Designing a minibinder against a Veillonellaceae Se/S carrier protein-like domain

The surface our binder covers is a helix face and the strands beside it, on a putative Se/S carrier protein-like domain-containing protein from Veillonellaceae. It offers methionines and a phenylalanine, with a histidine and charged side chains nearby.

The target sequence: MSGQKDWYILFKNHTDAMSLFMALKEAGYTVKISPTPRQASVCCGVSLLVKSTEMEGVRNYMEEHAAAYEKIVELEKQIDATRDRFC

The starting binder, 64 residues long: SAEELIKLIKKFGKFAKRLKDKNPEDYKDVIDFLKHIIKHAKEQGEPEEVIKEAEEVIKELESS

This is the structural model for those sequences.
């Protein structure tokens, strides 16, 4: 339980989120589409959830391909994800 | 724009179709996100005929 972290990639728009999701899935990553946790933003939105074990590879991919995103945050694993919603 | 909304829905719908048999959890997540995009477009005042067109794309995707 302790030390379990997840990473979230936040986006300014839905197109950037979906484009990166498709690219990462095609590259073989286990990235998930997720509502942005409220800890990371005061308004609901969409983000990509990335496991810590894959985050280094995902960062390298994003840098190599100049992926469009807003910011990357690291959070404790969310206990009750149903409280976070797409807007 | 209306044209961009329909292009987005169709593009990601085609991607979701490839996931349906291979990765059903991701398929469901993409479908839910597409529905969210349509809900957001309604809230931003997109014309009803554009919304109906986008919803029909998803309806056909879910029916297949």
């Amino acid at each position: 339980m302790s030390g379990q972290k997840d990473w979230y990639i936040l986006f300014k728009n839905h197109t950037d989120a979906m484009s990166l999701f498709m690219a990462l899935k095609e590259a073989g990553y286990t990235v998930k589409i997720s509502p942005t946790p409220r800890q990371a933003s005061v308004c609901c939105g969409v983000s990509l959830l990335v496991k810590s074990t894959e985050m280094e590879g995902v960062r390298n991919y994003m840098e190599e391909h100049a992926a469009a995103y807003e910011k990357i945050v690291e959070l404790e694993k969310q206990i009750d994800a149903t409280r976070d919603r797409f807007c | 724009s209306a044209e961009e909304l329909i292009k987005l829905i169709k593009k990601f719908g085609k991607f979701a179709k490839r996931l349906k048999d291979k990765n059903p959890e991701d398929y469901k997540d993409v479908i839910d996100f597409l529905k969210h995009i349509i809900k957001h477009a309604k809230e931003q005042g997109e014309p009803e005929e554009v919304i109906k067109e986008a919803e029909e794309v998803i309806k056909e995707l879910e029916s297949s």

All the structures and binding effects here are computed, and none is measured. Each step alters the reference, our best binder so far, and its replacements carry forward only when we say so.

We begin with binder Phe12 to Tyr and Asp26 to Tyr. Phe12 rests against target Met18, Ser19 and Met22, while Asp26 forms salt bridges with target Lys25 and Lys32. Does this variant retain less affinity than the reference?

Result: Yes, it is predicted to retain less. The binder shifts, with Tyr12 on target Thr15 and Met18, and Tyr26 on target Phe21, Met22 and Lys25. Lost charge pairing may be responsible, though neither replacement is isolated.

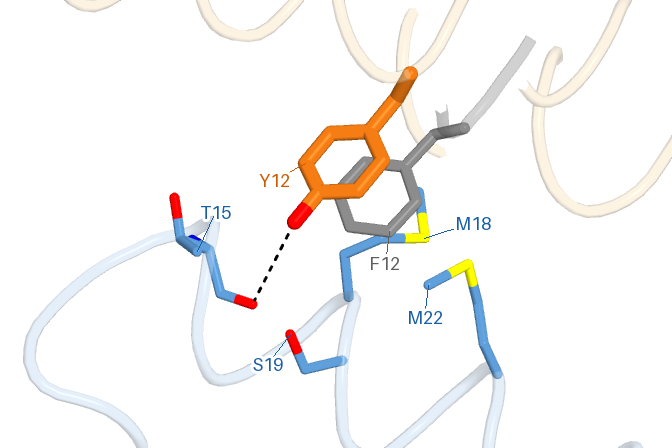
Phe12 to Tyr, with the old side chain gray, the new one orange, and target Thr15, Met18, Ser19 and Met22 blue. Each close-up shows one of several predicted models, with close polar atoms joined by dashes; the description keeps to bonds found in a majority of the models.

Binder His40 leans on target His14. Can you tell me whether His40 to Gln improves affinity?

Result: No, predicted affinity is about steady. Gln40 hydrogen-bonds to target His14 and the Cys87 backbone, perhaps an even trade for the ring's packing.

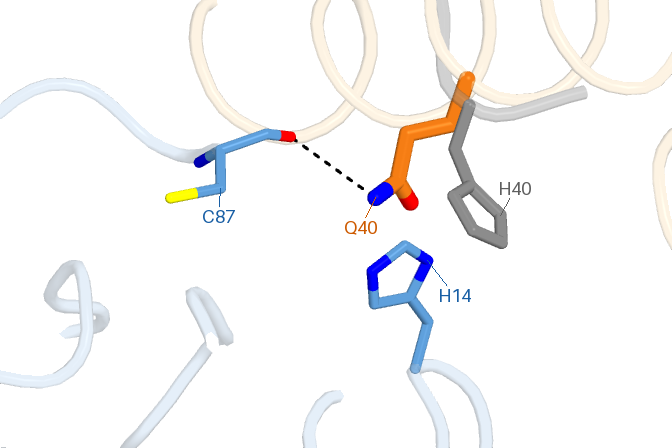
His40 to Gln, beside target His14 and Cys87.

His40 to Asn puts a shorter amide at that same contact with target His14. Should we worry about binding?

Result: No, modelled binding hardly changes. Asn40 only grazes target His14 and Cys87, suggesting that this position contributes little.

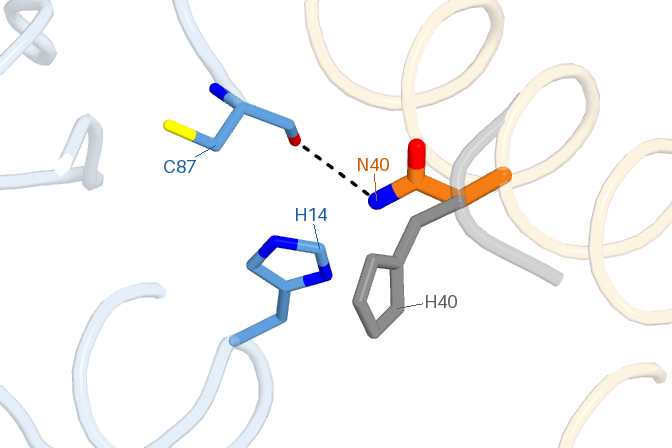
His40 to Asn, near target His14 and Cys87.

Binder Asn23 sits in a loop without lasting target contact. Does Asn23 to Tyr make it bind less or more avidly?

Result: About equally avidly, by prediction. Tyr23 meets target Lys25, but the binder shifts and its Phe15 leaves that lysine. Gains and losses may cancel.

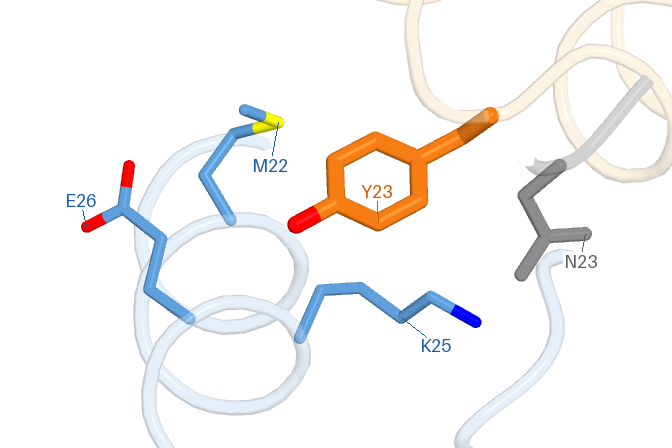
Asn23 to Tyr, with target Met22, Lys25 and Glu26.

Consider Phe12 to Val, in the binder's first helix, where the ring covers target Met18, Ser19 and Met22. What does this do to binding?

Result: Computed binding is essentially unchanged. Val12 keeps only target Met18, which binder Leu8 now also reaches, possibly compensating.

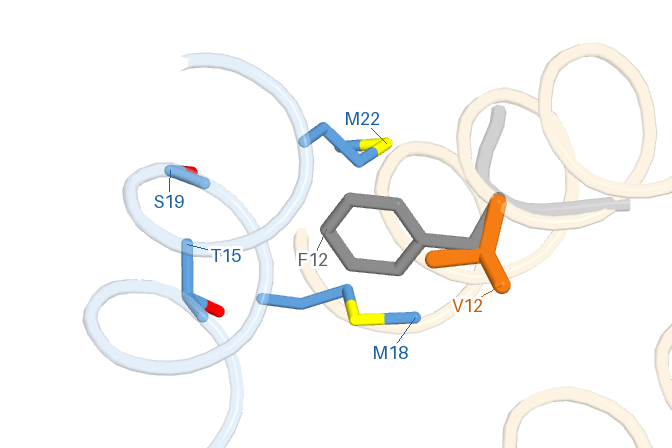
Phe12 to Val, facing target Thr15, Met18, Ser19 and Met22.

In the second helix, take Phe33 to Leu and Gln44 to Lys. Phe33 contacts target His14, Met18, Ile33, Val46 and Phe86, while Gln44 has no regular partner there. Does the variant retain less affinity?

Result: No, it is predicted to hold more, and both replacements enter the reference. Leu33 keeps target Ile33, Val46 and Phe86, and Lys44 stays off the interface. Binder Leu8 gains target Met18, binder Phe12 gains target Phe21, and binder Asp29 pairs with target Arg85. A smaller side chain may let its neighbours settle, but we cannot credit either replacement alone.

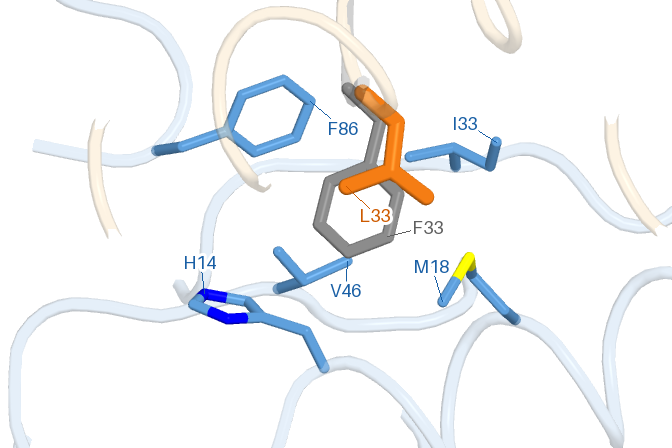
Phe33 to Leu, among target His14, Met18, Ile33, Val46 and Phe86.

Binder Asp26 bridges target Lys25 and Lys32. Would you say Asp26 to Pro improves affinity?

Result: No, predicted affinity drops sharply. Pro26 touches target Lys25, and binder Asp29 loses its salt bridges too. Proline cannot pair with lysine and may also disturb the helix.

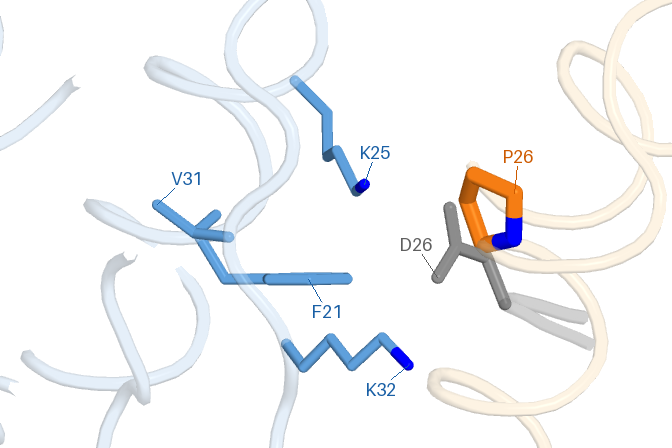
Asp26 to Pro, with target Phe21, Lys25, Val31 and Lys32.

Now take Phe15 to Lys and Asp26 to Ser. Phe15 lies across target Phe21, Met22, Lys25 and Glu26, and Asp26 holds the target lysines. Is there cause for concern?

Result: Yes, binding is predicted to worsen greatly. The binder shifts, Lys15 keeps only target Met22, and Ser26 hydrogen-bonds to target Lys25. Losing aromatic cover and losing negative charge could both contribute.

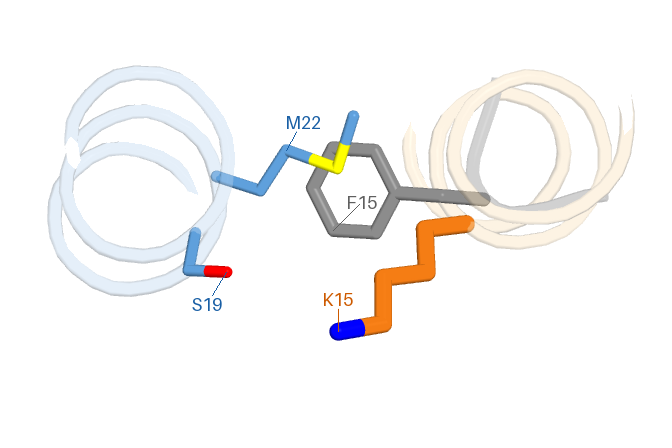
Phe15 to Lys near target Ser19 and Met22, with the old binder overlaid on the new pose.

Suppose Asp26 to Ser, at those same lysines, comes with His36 to Leu. His36 hydrogen-bonds to target His14 and rests on target Phe86. Does this variant bind less or more avidly?

Result: Far less avidly, in the model. Ser26 hydrogen-bonds to target Lys25, Leu36 merely brushes target Val46, and binder Asp29 loses target Arg85. A neutral hydroxyl is probably a poor substitute for a carboxylate, though this step alone cannot apportion the loss.

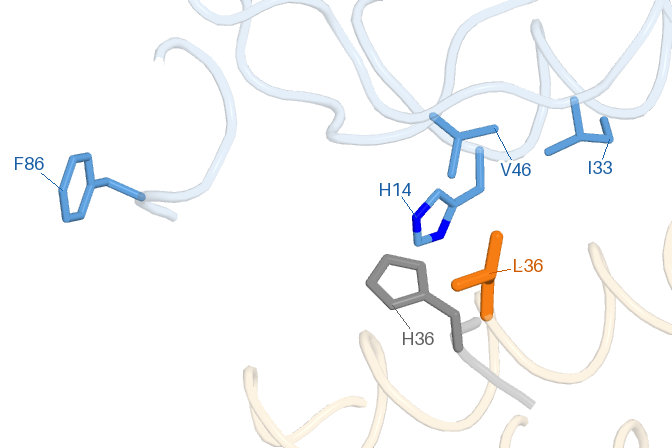
His36 to Leu, with target His14, Ile33, Val46 and Phe86.

Binder Lys11 lies against target Met22, and binder Asp32 skims target Arg85 and Phe86. What do Lys11 to Glu and Asp32 to Asn do together?

Result: They impair predicted binding. Glu11 scarcely reaches target Met22, Asn32 grazes target Phe86, and binder His36 leaves target His14. Lysine's longer hydrocarbon stem may suit methionine better, but either replacement could matter.

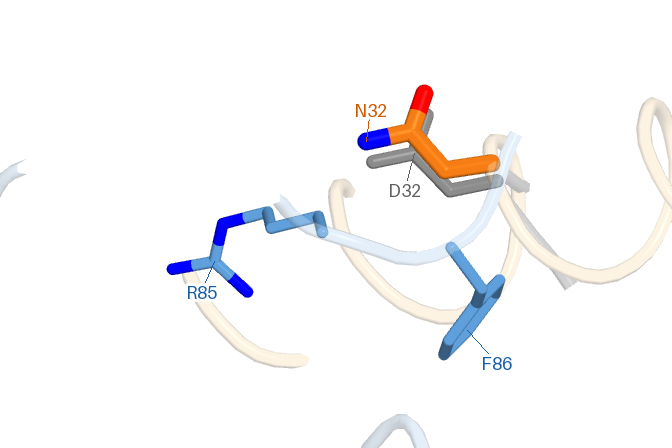
Asp32 to Asn, beside target Arg85 and Phe86.

Next come Leu5 to Gln and His40 to Gln. Leu5 brushes target Thr15, and His40 contacts target His14. Is less affinity retained?

Result: No, computed affinity is about the same. Gln5 makes no lasting contact, while Gln40 hydrogen-bonds to the target Cys87 backbone. Binder His36 trades target His14 for that backbone too, plausibly an even exchange.

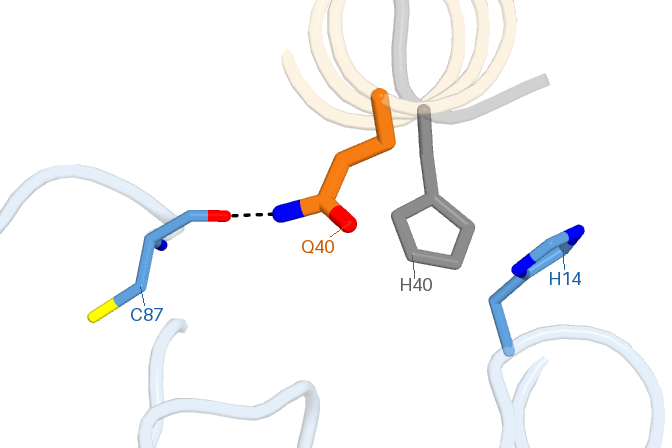
His40 to Gln, with target His14 and Cys87.

Try Leu5 to Tyr and Phe12 to Tyr. Leu5 only skirts target Thr15, whereas Phe12 covers target Met18, Phe21 and Met22. Could you tell me whether affinity improves?

Result: No, it is predicted to drop. Tyr5 finds no stable partner, and in a shifted pose Tyr12 contacts target Met18 and hydrogen-bonds to target His14. Both Tyr12 variants shift and lose ground, hinting that the hydroxyl fits poorly, although each carries another replacement.

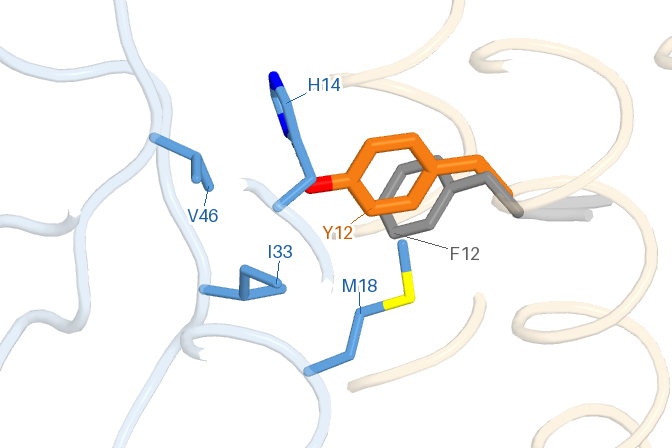
Phe12 to Tyr near target His14, Met18, Ile33 and Val46, with the old binder overlaid on the new pose.

His36 to Leu now comes alone, replacing the ring that hydrogen-bonds to target His14 and touches target Phe86. Should we be worried?

Result: No, binding is expected to improve, and Leu36 joins the reference. It lies against target His14, binder Phe12 trades target Phe21 for Thr15 and Ser19, and binder Glu25 pairs with target Lys32. Nonpolar contact apparently suffices here, which points to Ser26 as the liability in the earlier combination.

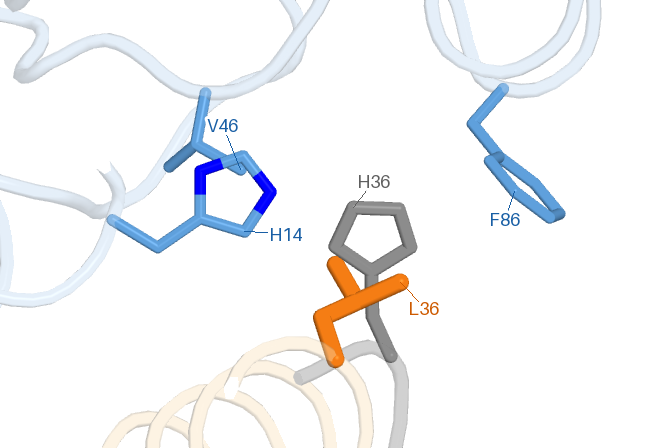
His36 to Leu, near target His14, Val46 and Phe86.

Binder Ile37 nestles against target His14 and Thr15. With Ile37 to Tyr, does it bind less or more avidly?

Result: Much less avidly, by prediction. Tyr37 keeps target His14 and hydrogen-bonds to target Thr15, but binder Phe12, Val30 and Leu33 each lose contact somewhere. The bulky ring probably disrupts the surrounding fit.

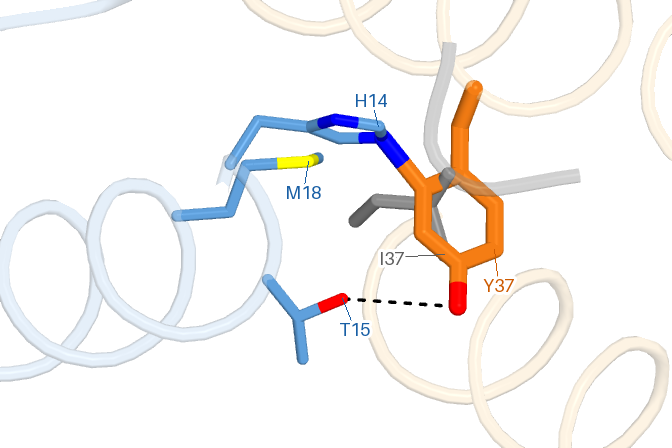
Ile37 to Tyr, facing target His14, Thr15 and Met18.

Binder Phe12 now spans target Thr15, Met18, Ser19 and Met22, while the binder's terminal Ser64 is off the interface. What do Phe12 to Leu and Ser64 to Leu do?

Result: They severely impair modelled binding. Leu12 keeps just the methionines, Leu64 stays unengaged, and binder Asp26 loses target Lys32. Location makes Leu12 the likelier cause.

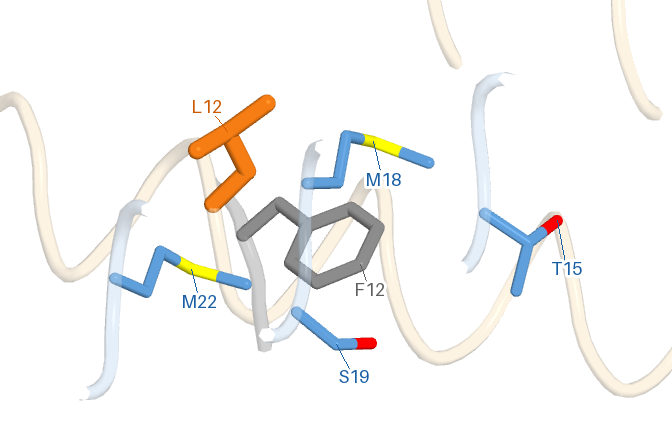
Phe12 to Leu, with target Thr15, Met18, Ser19 and Met22.

Consider Ala2 to Val and Leu8 to Met. Ala2 has no settled target contact, and Leu8 lightly touches target Thr15 and Ser19. Does this variant retain less affinity?

Result: Yes, far less is predicted. Val2 remains unengaged, and Met8 spreads over target Thr15, Met18 and Ser19. Binder Phe12 loses target Thr15 and Ser19, and binder Glu25 loses its salt bridge. Methionine may compete with Phe12 for space, though its effect is not isolated.

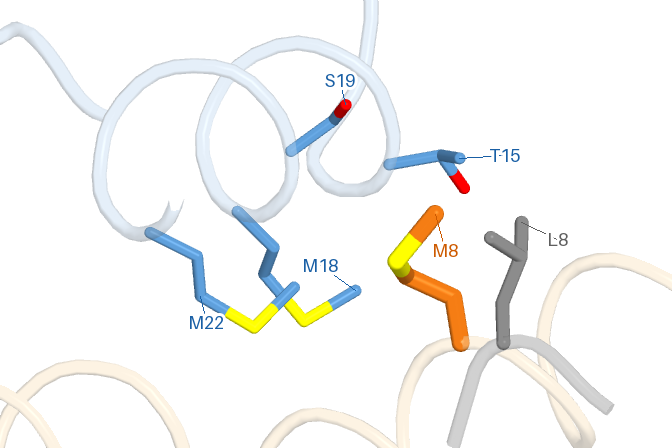
Leu8 to Met, beside target Thr15, Met18, Ser19 and Met22.

Binder Asp26 touches target Phe21 while pairing with target Lys25 and Lys32. Would Asp26 to Ala improve affinity?

Result: No, predicted affinity falls steeply. The binder cannot be placed reliably, so there are no new contacts to read. Missing negative charge would fit every loss seen at this position.

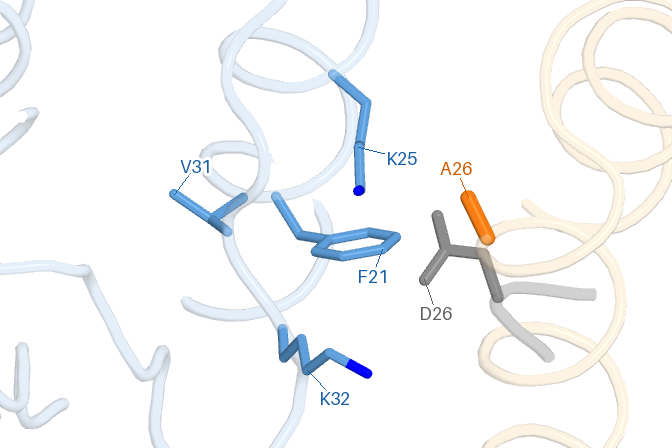
Asp26 to Ala, with target Phe21, Lys25, Val31 and Lys32.

Take Phe12 to Leu by itself, replacing the ring over target Thr15, Met18, Ser19 and Met22. Need we fear for binding?

Result: Yes, it is predicted to be far weaker. Leu12 again holds only the methionines, and binder Asp26, Val30 and Leu33 lose some packing. Since valine was tolerated in the starting binder, the need for this ring may depend on its surroundings, which now include Leu33 and Leu36.

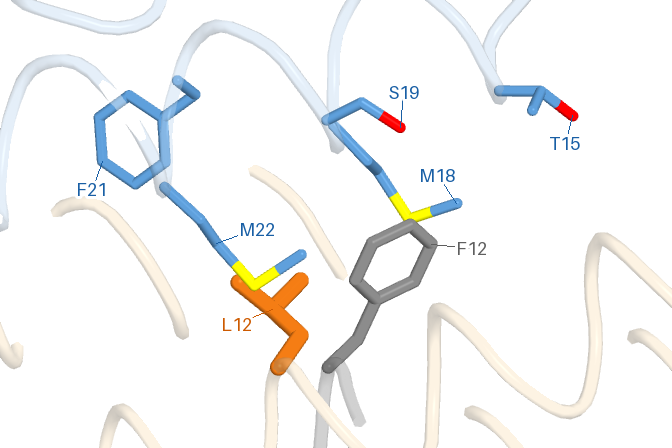
Phe12 to Leu, among target Thr15, Met18, Ser19, Phe21 and Met22.

The best design carries Phe33 to Leu, His36 to Leu and Gln44 to Lys, and is predicted to bind far better than the start.

Its sequence: SAEELIKLIKKFGKFAKRLKDKNPEDYKDVIDLLKLIIKHAKEKGEPEEVIKEAEEVIKELESS

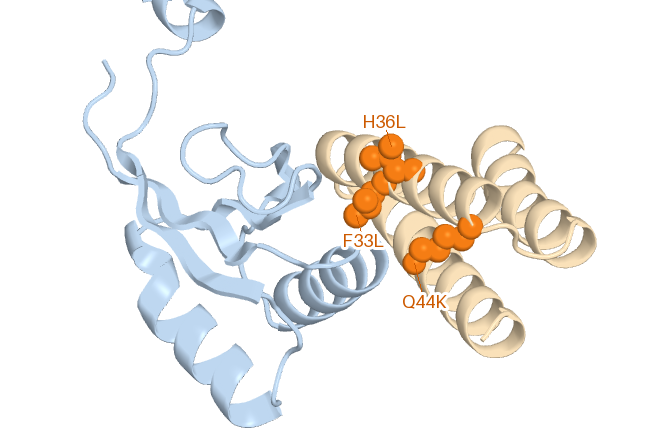
The final complex, with the target pale blue, the binder pale orange, and side chains that differ from the start as orange spheres.

So what does this target want? On the binder's first helix, the predictions favor Phe12 and Phe15 over the patch formed by target Met18, Phe21 and Met22, with binder Lys11 alongside. Binder Arg18 pairs with target Glu26, though no step tests it. On the second helix, they favor negatively charged Asp26 at target Lys25 and Lys32, supported by binder Glu25. They also favor aliphatic Leu33, Leu36 and Ile37 around target His14, next to binder Val30 and Leu34 on target Met18. Binder position 40 accepts histidine or an amide.

The predictions argue against removing the charge at binder position 26, putting tyrosine at 37, or putting leucine at 12 in the final setting. Tyr12, Lys15, Glu11 and Met8 in the binder are also suspect, although each appears only with another replacement. An added contact seems worth little if it unsettles its neighbours.